The target is an anti-sigma regulatory factor from Eubacteriales, or possibly one domain of it. The site considered here is mostly helical, with a patch of hydrophobic side chains alongside both acidic and basic residues. The binder is a nanobody. Every structure and binding effect described is inferred by computation, and none has been observed in an experiment.

Target sequence: MKSADTVSLCIPLKAEYVSVVRLTASGVASRAGFDIDSIEDIKVALSEVLGKIIENQPSIDRINIDFVLQGDGISVNIDIPESIPDLFNNEEDKFALAIIKSLMDDMEMIRQDHIVITMVKKLGKAV

Starting nanobody: QLQLVESGGGLVQPGGSLRLSCEASGFTLSGLQNYWYRQAPGKQRELVAFIFNPIAIVYADSVKGRFTISRDNAKNTVYLQMNSLRPEDTAIYYCVTVILTDIYRPDYWGKGTPVTVSS

In silico complex, binder last:
């Protein structure tokens, strides 16, 4: 049984560090075997998610992002250690959510006392 | 100088059609995120449509089935075809492009083109 490799980031939750997340995504997605077009899709989806988190002005100063390399693609987990009730719950955020879902093969959000967002991109699927 | 220039707005009767154009100069639209926003008098700006590539296209619920966004990379132009226009579509329409960089992600806005839907 093969275990999945994981690349983890903990970065300041500021717009200027979104570029670090995007660069890491490029390296990890390239390692996972994605073509350039799929890598760009993943990077845009990350920018949309992180942009909406930052726009909601949470009180946290850092965010954790895990890139999980699976045999058939990549899974990106974003852990927001704060409840943000309006995140992806208003009309403007519904547009951003639709953009993310047009770029990724799956997106799920678990809401409790904090938020975990999971996005999946599969290898070999048209994007 | 980087510019986005919208055109094609005007006065139209309900049920009519308009085609908006957004031509970019100083940079290439291919591979960038392109949006149409609109702002009606006294209201907040709202997202209308998005295009990134041929399968990454999104519309606001209020315009689905009536509006179509497209991009002609050879002409460096983004279009918004607006059909079955309604009075509530009256607004200034803005073309917006996000240019991705490693450090900064600026969005560029056109000056807007006014659309009035009225009898």
């Amino acid at each position: 049984m093969k275990s999945a490799d994981t690349v983890s980031l903990c970065i300041p939750l500021k717009a200027e560090y979104v570029s670090v997340v995007r660069l890491t995504a490029s390296g990890v997605a390239s390692r996972a075997g994605f073509d350039i077009d799929s890598i760009e899709d993943i990077k845009v989806a990350l920018s949309e998610v992180l942009g909406k988190i930052i726009e909601n002005q949470p009180s946290i100063d850092r965010i954790n992002i895990d890139f999980v390399l699976q045999g058939d693609g990549i899974s990106v987990n974003i852990d927001i250690p704060e409840s943000i009730p309006d995140l992806f719950n208003n009309e403007e955020d519904k547009f951003a959510l639709a953009i993310i879902k047009s770029l990724m093969d799956d997106m799920e959000m678990i809401r409790q006392d904090h938020i975990v967002i999971t996005m999946v991109k599969k290898l070999g699927k048209a994007v | 100088q980087l510019q986005l220039v919208e055109s094609g707005g005007g006065l139209v009767q309900p049920g009519g059609s308009l085609r908006l154009s957004c031509e970019a100069s100083g940079f290439t639209l291919s591979g960038l995120q392109n949006y149409w926003y609109r702002q009606a008098p006294g209201k907040q700006r709202e997202l209308v449509a998005f295009i990134f590539n041929p399968i990454a296209i999104v519309y606001a619920d209020s315009v689905k089935g009536r509006f179509t966004i497209s991009r002609d990379n050879a002409k460096n132009t983004v279009y918004l075809q607006m059909n079955s226009l309604r009075p509530e579509d009256t607004a200034i329409y803005y073309c917006v492009t996000v240019i991705l960089t490693d450090i900064y992600r600026p969005d560029y806005w056109g000056k807007g083109t006014p659309v009035t839907v009225s009898s």

Residues are numbered sequentially along each chain, not by an antibody scheme. At the start, the nanobody's Phe50 and Val58 in CDR2, with framework residues Leu47 and Ala60, gather around target Phe95, while its Phe52 lies against target Glu40, Val44 and Leu103. Gln33 and Tyr35 in CDR1 hydrogen-bond to target Glu48, and Asn53 in CDR2 to target Asp41. From CDR3, Leu100 rests on target Arg22. Each mutant is made from the baseline, the best design up to that point, and compared with it. All mutations are in the nanobody.

The first mutant, R105E, reverses the charge of a CDR3 arginine that only grazes target Glu48. Predicted binding is improved, and the mutant becomes the baseline. Glu105 has no steady partner in this model, but the backbone of binder Thr101 gains a hydrogen bond to target Arg22. Later models of the baseline show Glu105 pairing with Arg22, so the loop may benefit from negative charge near that arginine.

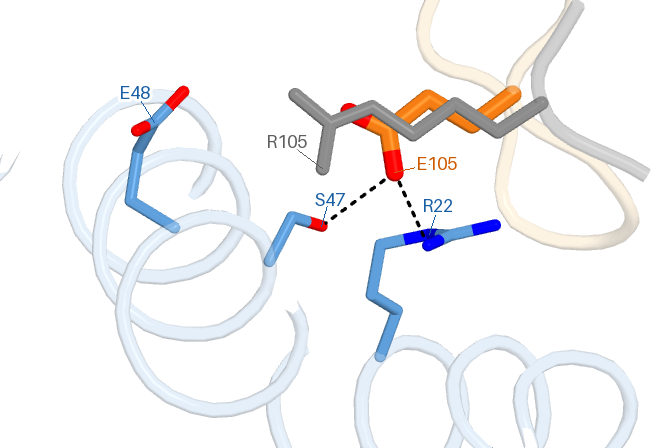
R105E beside target Arg22, Ser47 and Glu48, with the old side chain in gray, the new one in orange and target residues in blue. Only one of the repeated predictions is pictured each time, with dashes for its possible hydrogen bonds; the text follows the consensus of the predictions, so the two can differ.

I55R places an arginine in CDR2, where Ile55 has no lasting contact with the target. The mutant comes out ahead in the prediction and is carried forward. Arg55 forms a salt bridge with target Asp41, which suggests that a long, positive side chain can use an acidic surface to which isoleucine offers little.

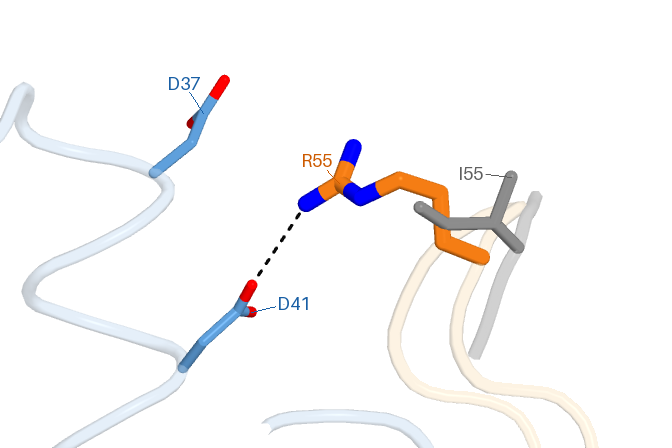
I55R with target Asp37 and Asp41.

In CDR3, Asp102 lies against target Leu23 and forms a salt bridge with target Lys43. With D102P, computed binding goes down. The proline touches target Ala15 instead, and binder Thr101 and Glu105 both lose their bonds to target Arg22. Binder Gln33 gains a hydrogen bond to target Glu48, and a repulsion between binder Asp61 and target Glu91 disappears, but apparently neither compensates. Proline removes the charge and restricts the backbone, which probably reshapes the loop.

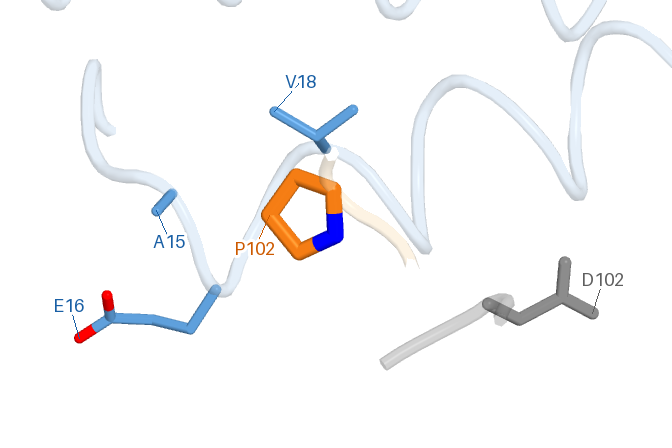
D102P with target Ala15, Glu16 and Val18, the old binder superimposed on the new pose.

F50H exchanges one ring for another at a CDR2 position that sits against target Phe95 and Ile99. The mutant is less likely to bind, by the model. His50 reaches the same residues, so the likely difference lies in the quality of the contact: a smaller, more polar ring is a poorer match for a hydrophobic surface.

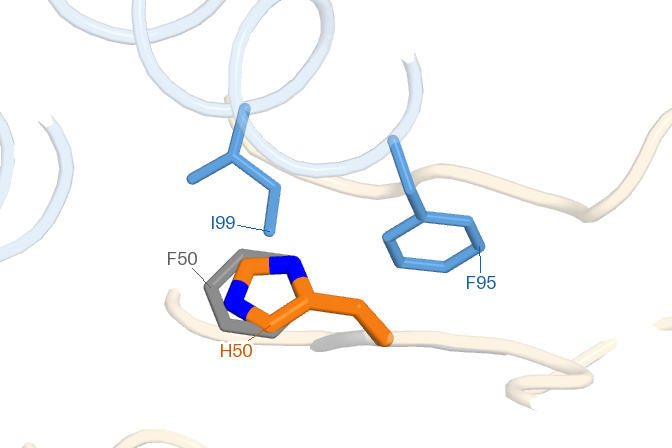
F50H with target Phe95 and Ile99.

The next mutant combines R55I with I103L. Arg55 pairs with target Asp41, whereas Ile103 in CDR3 just brushes target Ser19 and Arg22. Predicted binding is reduced. The salt bridge gives way to a faint contact with target Ser102, binder Ala56 no longer rests on target Leu103, and the new CDR3 leucine adds only a light touch on target Leu23. Losing Arg55 is the plausible cause, given the earlier effect of I55R alone, although I103L may contribute.

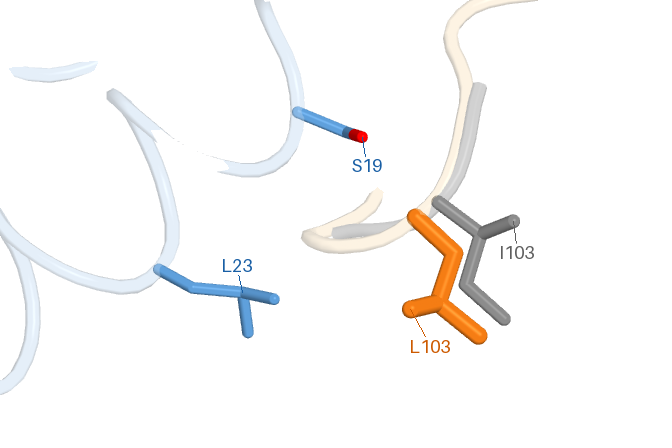
I103L with target Ser19 and Leu23.

L100Y puts an aromatic ring in place of the CDR3 leucine, which in this baseline nestles against target Arg22, Lys43 and Val44. The modelled interface deteriorates. Tyr100 holds no steady contact, and the backbone hydrogen bond from binder Thr101 to Arg22 is lost. The rigid ring may be too bulky for the space that leucine fills.

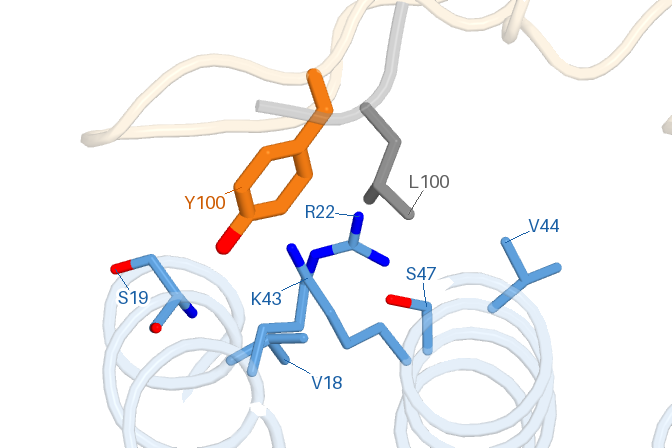
L100Y with target Val18, Ser19, Arg22, Lys43, Val44 and Ser47.

E105R restores the starting arginine where Glu105 now makes a salt bridge with target Arg22 and a hydrogen bond to target Ser47. This mutant falls behind in the prediction. Arg105 keeps neither interaction and finds no stable replacement, consistent with the idea that CDR3 benefits from an acidic partner for Arg22.

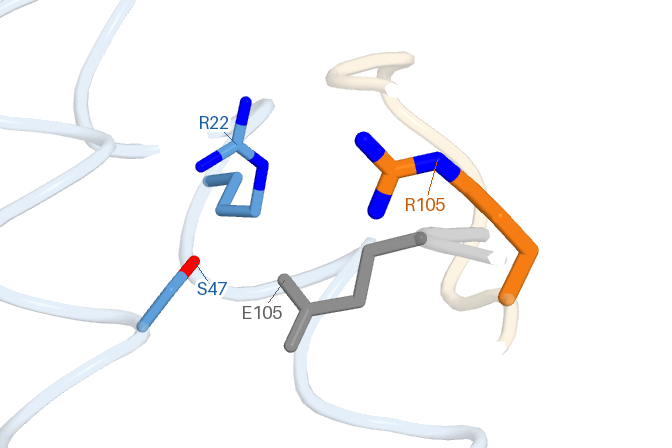
E105R with target Arg22 and Ser47.

Y104E introduces another acid into CDR3, replacing a tyrosine in marginal contact with target Arg22. Predicted binding is essentially unchanged, and the baseline keeps Tyr104. Glu104 does hydrogen-bond to Arg22, but through its backbone, so the added charge seems to go unused.

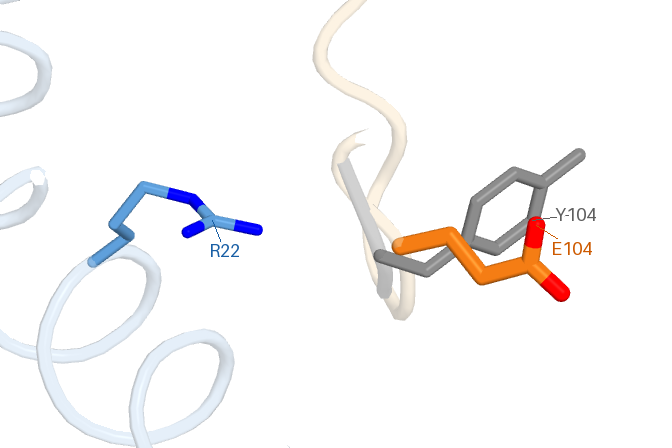
Y104E with target Arg22.

L100D and E105R are then made together. Leu100 lies against target Arg22, Lys43 and Val44, while Glu105 bonds to target Arg22 and Ser47. Computed binding goes up, and both mutations join I55R in the baseline. Asp100 packs against Arg22 and forms a salt bridge with it, and Arg105 settles on Ser47. Because E105R alone is unfavorable, the gain can be assigned to L100D in this setting. The aspartate appears to take over as the partner of Arg22, perhaps from a better position.

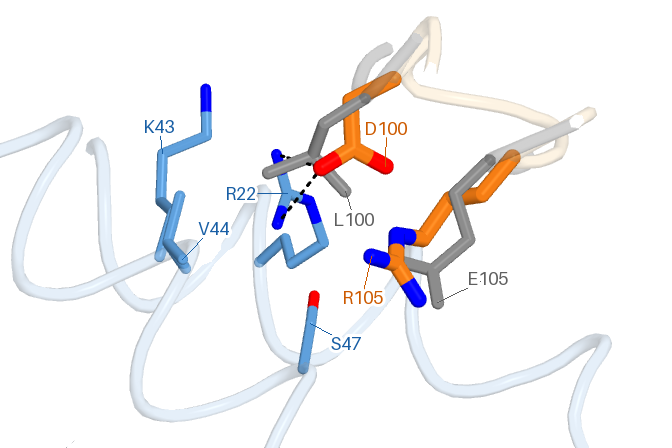
L100D and E105R with target Arg22, Lys43, Val44 and Ser47.

Y104G with R105E alters adjacent CDR3 residues, of which Tyr104 now has no steady contact and Arg105 leans on target Ser47. The mutant comes out about level in the prediction and is not kept. Neither new residue engages the target consistently. With Asp100 available to target Arg22, an acid at position 105 may be redundant.

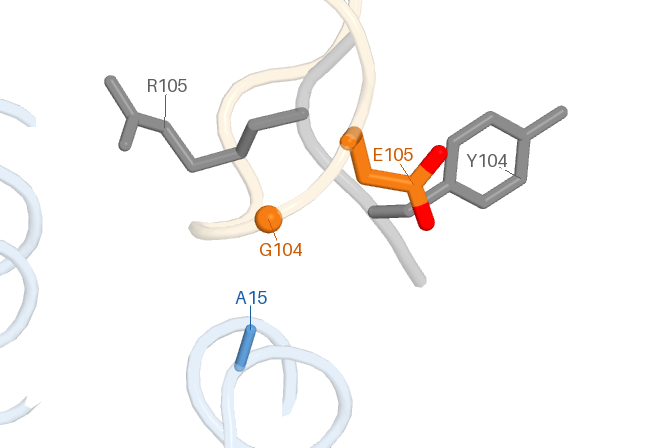
R105E and Y104G with target Ala15, the old binder superimposed on the new pose.

D100L with Y104D moves the aspartate along the loop, from its salt bridge with target Arg22 to the place of the uninvolved tyrosine. By the model, this mutant is less likely to bind. Leu100 recovers its contacts with target Arg22, Lys43 and Val44, but Asp104 bonds to Arg22 only through its backbone. As with glutamate, an acid at 104 does not seem positioned to supply the ion pair.

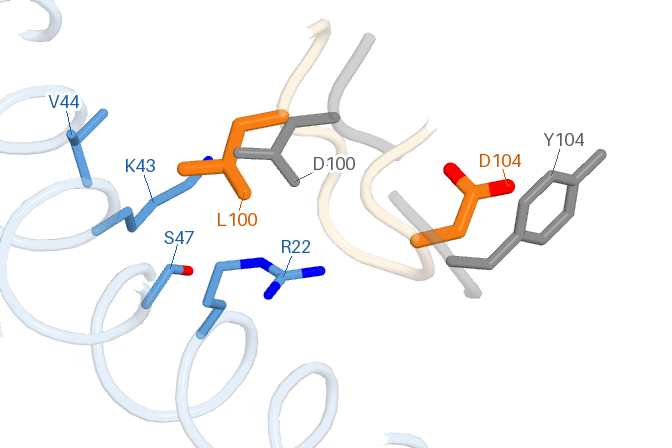
D100L and Y104D with target Arg22, Lys43, Val44 and Ser47.

V58F enlarges a CDR2 valine that fits against target Phe95, Ala98 and Ile99. Predicted binding is sharply reduced. The model cannot place this nanobody on the target with confidence, so no new contacts can be trusted. A reasonable inference is that the phenyl ring overfills a closely packed spot, however suitable its hydrophobic character.

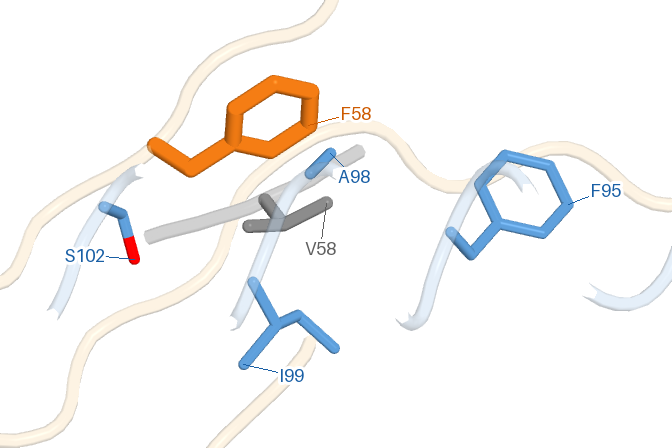
V58F with target Phe95, Ala98, Ile99 and Ser102.

F52L and I99V each shrink a hydrophobic side chain. Phe52 in CDR2 covers target Glu40, Val44 and Leu103, while the binder's own Ile99, in CDR3, has no regular contact. Computed binding drops. Leu52 keeps the same neighbors and adds target Asp41, and Val99 remains uninvolved. Leucine may cover this surface less well than a flat ring, but the contacts show no clear loss, and an indirect effect of I99V cannot be excluded.

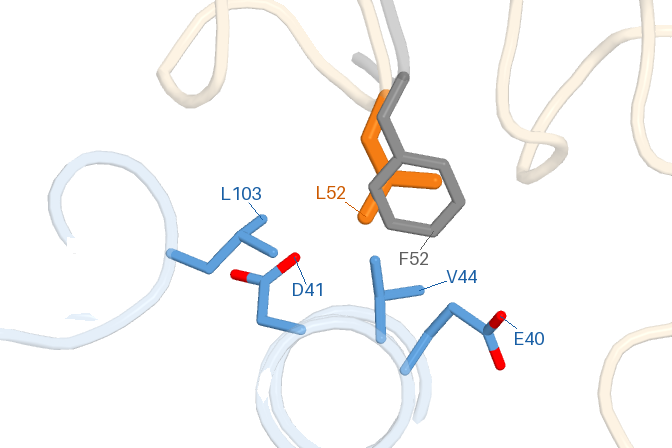
F52L with target Glu40, Asp41, Val44 and Leu103.

D100L is next paired with Y104G, again removing the aspartate that pairs with target Arg22 and the tyrosine that lacks a partner. Predicted binding stays about the same, and the baseline is retained. Leu100 lies against target Arg22, Lys43 and Val44, and the Gly104 backbone hydrogen-bonds to Arg22. These contacts match those of D100L with Y104D, so they do not explain the different outcome. Glycine's flexibility may help the loop accommodate leucine. In any case, the advantage of Asp100 depends on the rest of the loop.

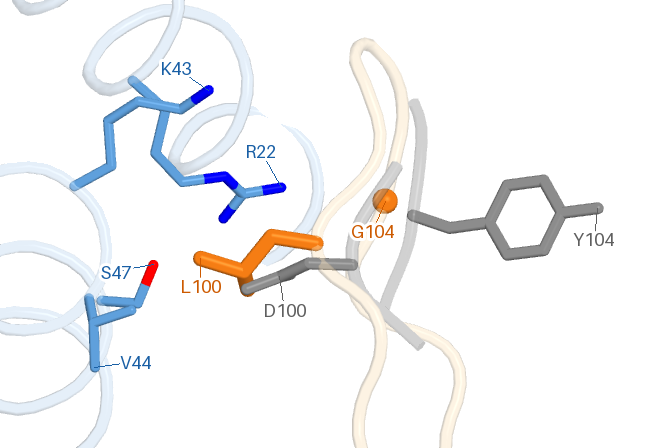
D100L and Y104G with target Arg22, Lys43, Val44 and Ser47.

V58T and I103Q make two positions more polar. Val58 contacts target Phe95, Ala98 and Ile99, and Ile103 only skims target Ser19. The modelled interface deteriorates. Thr58 keeps Phe95 and Ala98 but loses Ile99, while Gln103 lightly touches target Ala15 and Glu16. Threonine is close to valine in size, so its hydroxyl on a hydrophobic patch is the likely fault, though the two mutations are not tested separately.

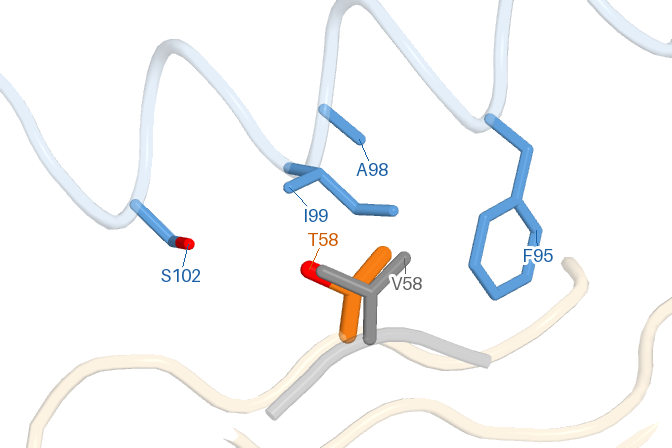
V58T with target Phe95, Ala98, Ile99 and Ser102.

Y35W with F50I changes the CDR1 tyrosine that hydrogen-bonds to target Glu48 and the CDR2 ring that meets target Phe95 and Ile99. The mutant comes out far behind in the prediction. Trp35 has no stable contact, and binder Gln33 loses its packing against target Val44, although Ile50 still reaches both hydrophobic partners. Loss of the tyrosine hydroxyl, the bulk of tryptophan and poorer coverage by isoleucine could all contribute.

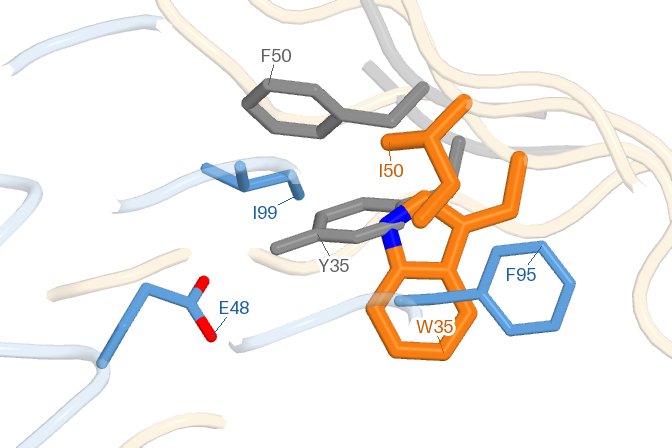
F50I and Y35W with target Glu48, Phe95 and Ile99.

Y104G alone removes a CDR3 ring that makes no steady contact in the baseline. Computed binding hardly moves, and the mutation is not adopted. Gly104 makes no steady contact either, suggesting that this side chain is dispensable when Asp100 is present.

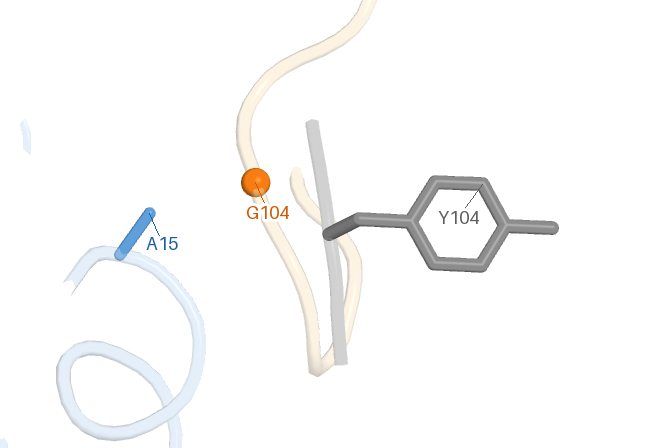
Y104G with target Ala15, the old binder superimposed on the new pose.

The best design of the series is thus the baseline set by L100D with E105R. Since position 105 has returned to arginine, it differs from the start only by I55R and L100D.

Final nanobody: QLQLVESGGGLVQPGGSLRLSCEASGFTLSGLQNYWYRQAPGKQRELVAFIFNPRAIVYADSVKGRFTISRDNAKNTVYLQMNSLRPEDTAIYYCVTVIDTDIYRPDYWGKGTPVTVSS

Its predicted binding is greatly improved over the start, and its interface is modelled with moderate confidence. Asp100 pairs with target Arg22. Arg55, however, here hydrogen-bonds to the backbone of target Ala126 and lies near the like-charged target Lys121, so its earlier salt bridge with Asp41 is an uncertain explanation of its benefit. Likewise, binder Asp102 still rests on target Leu23 but shows no salt bridge with Lys43. In the framework, Asp61 pairs with target Lys94 while remaining close to target Glu91.

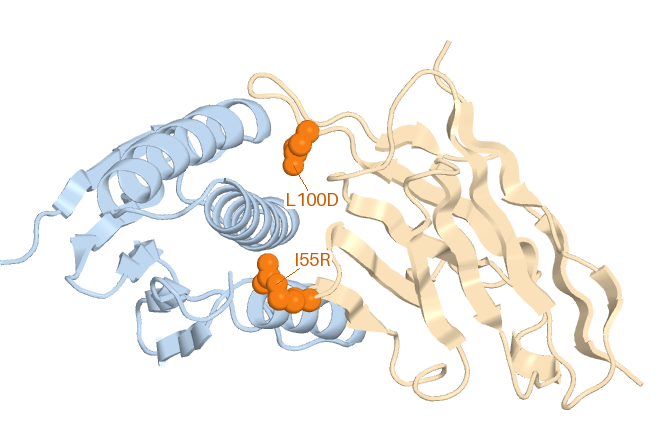
The whole final complex, with the target in pale blue, the nanobody in pale orange and the side chains changed by I55R and L100D as orange spheres.

For this target, the predictions favor a closely fitted hydrophobic core. Binder Phe50 and Val58 cover target Phe95 and Ile99, supported by framework Leu47 and Ala60, and binder Phe52 covers target Val44 and Leu103. Position 50 does best with a nonpolar ring and position 58 with a small nonpolar side chain. Mutants with paired changes also argue, less directly, for keeping the ring at 52 and the Tyr35 hydrogen bond to target Glu48.

Around that core, the predictions favor arginine at binder position 55, aspartate at 102, and a CDR3 acid whose side chain reaches target Arg22. Aspartate at 100 serves well and glutamate at 105 helps when 100 is leucine, but the two show no added benefit together. Position 104 is fairly tolerant, and glycine there lets Leu100 do about as well as Asp100. The changes to avoid are bulk at 58 or 100, polarity at 50 and probably 58, proline at 102, and tryptophan at 35 combined with isoleucine at 50.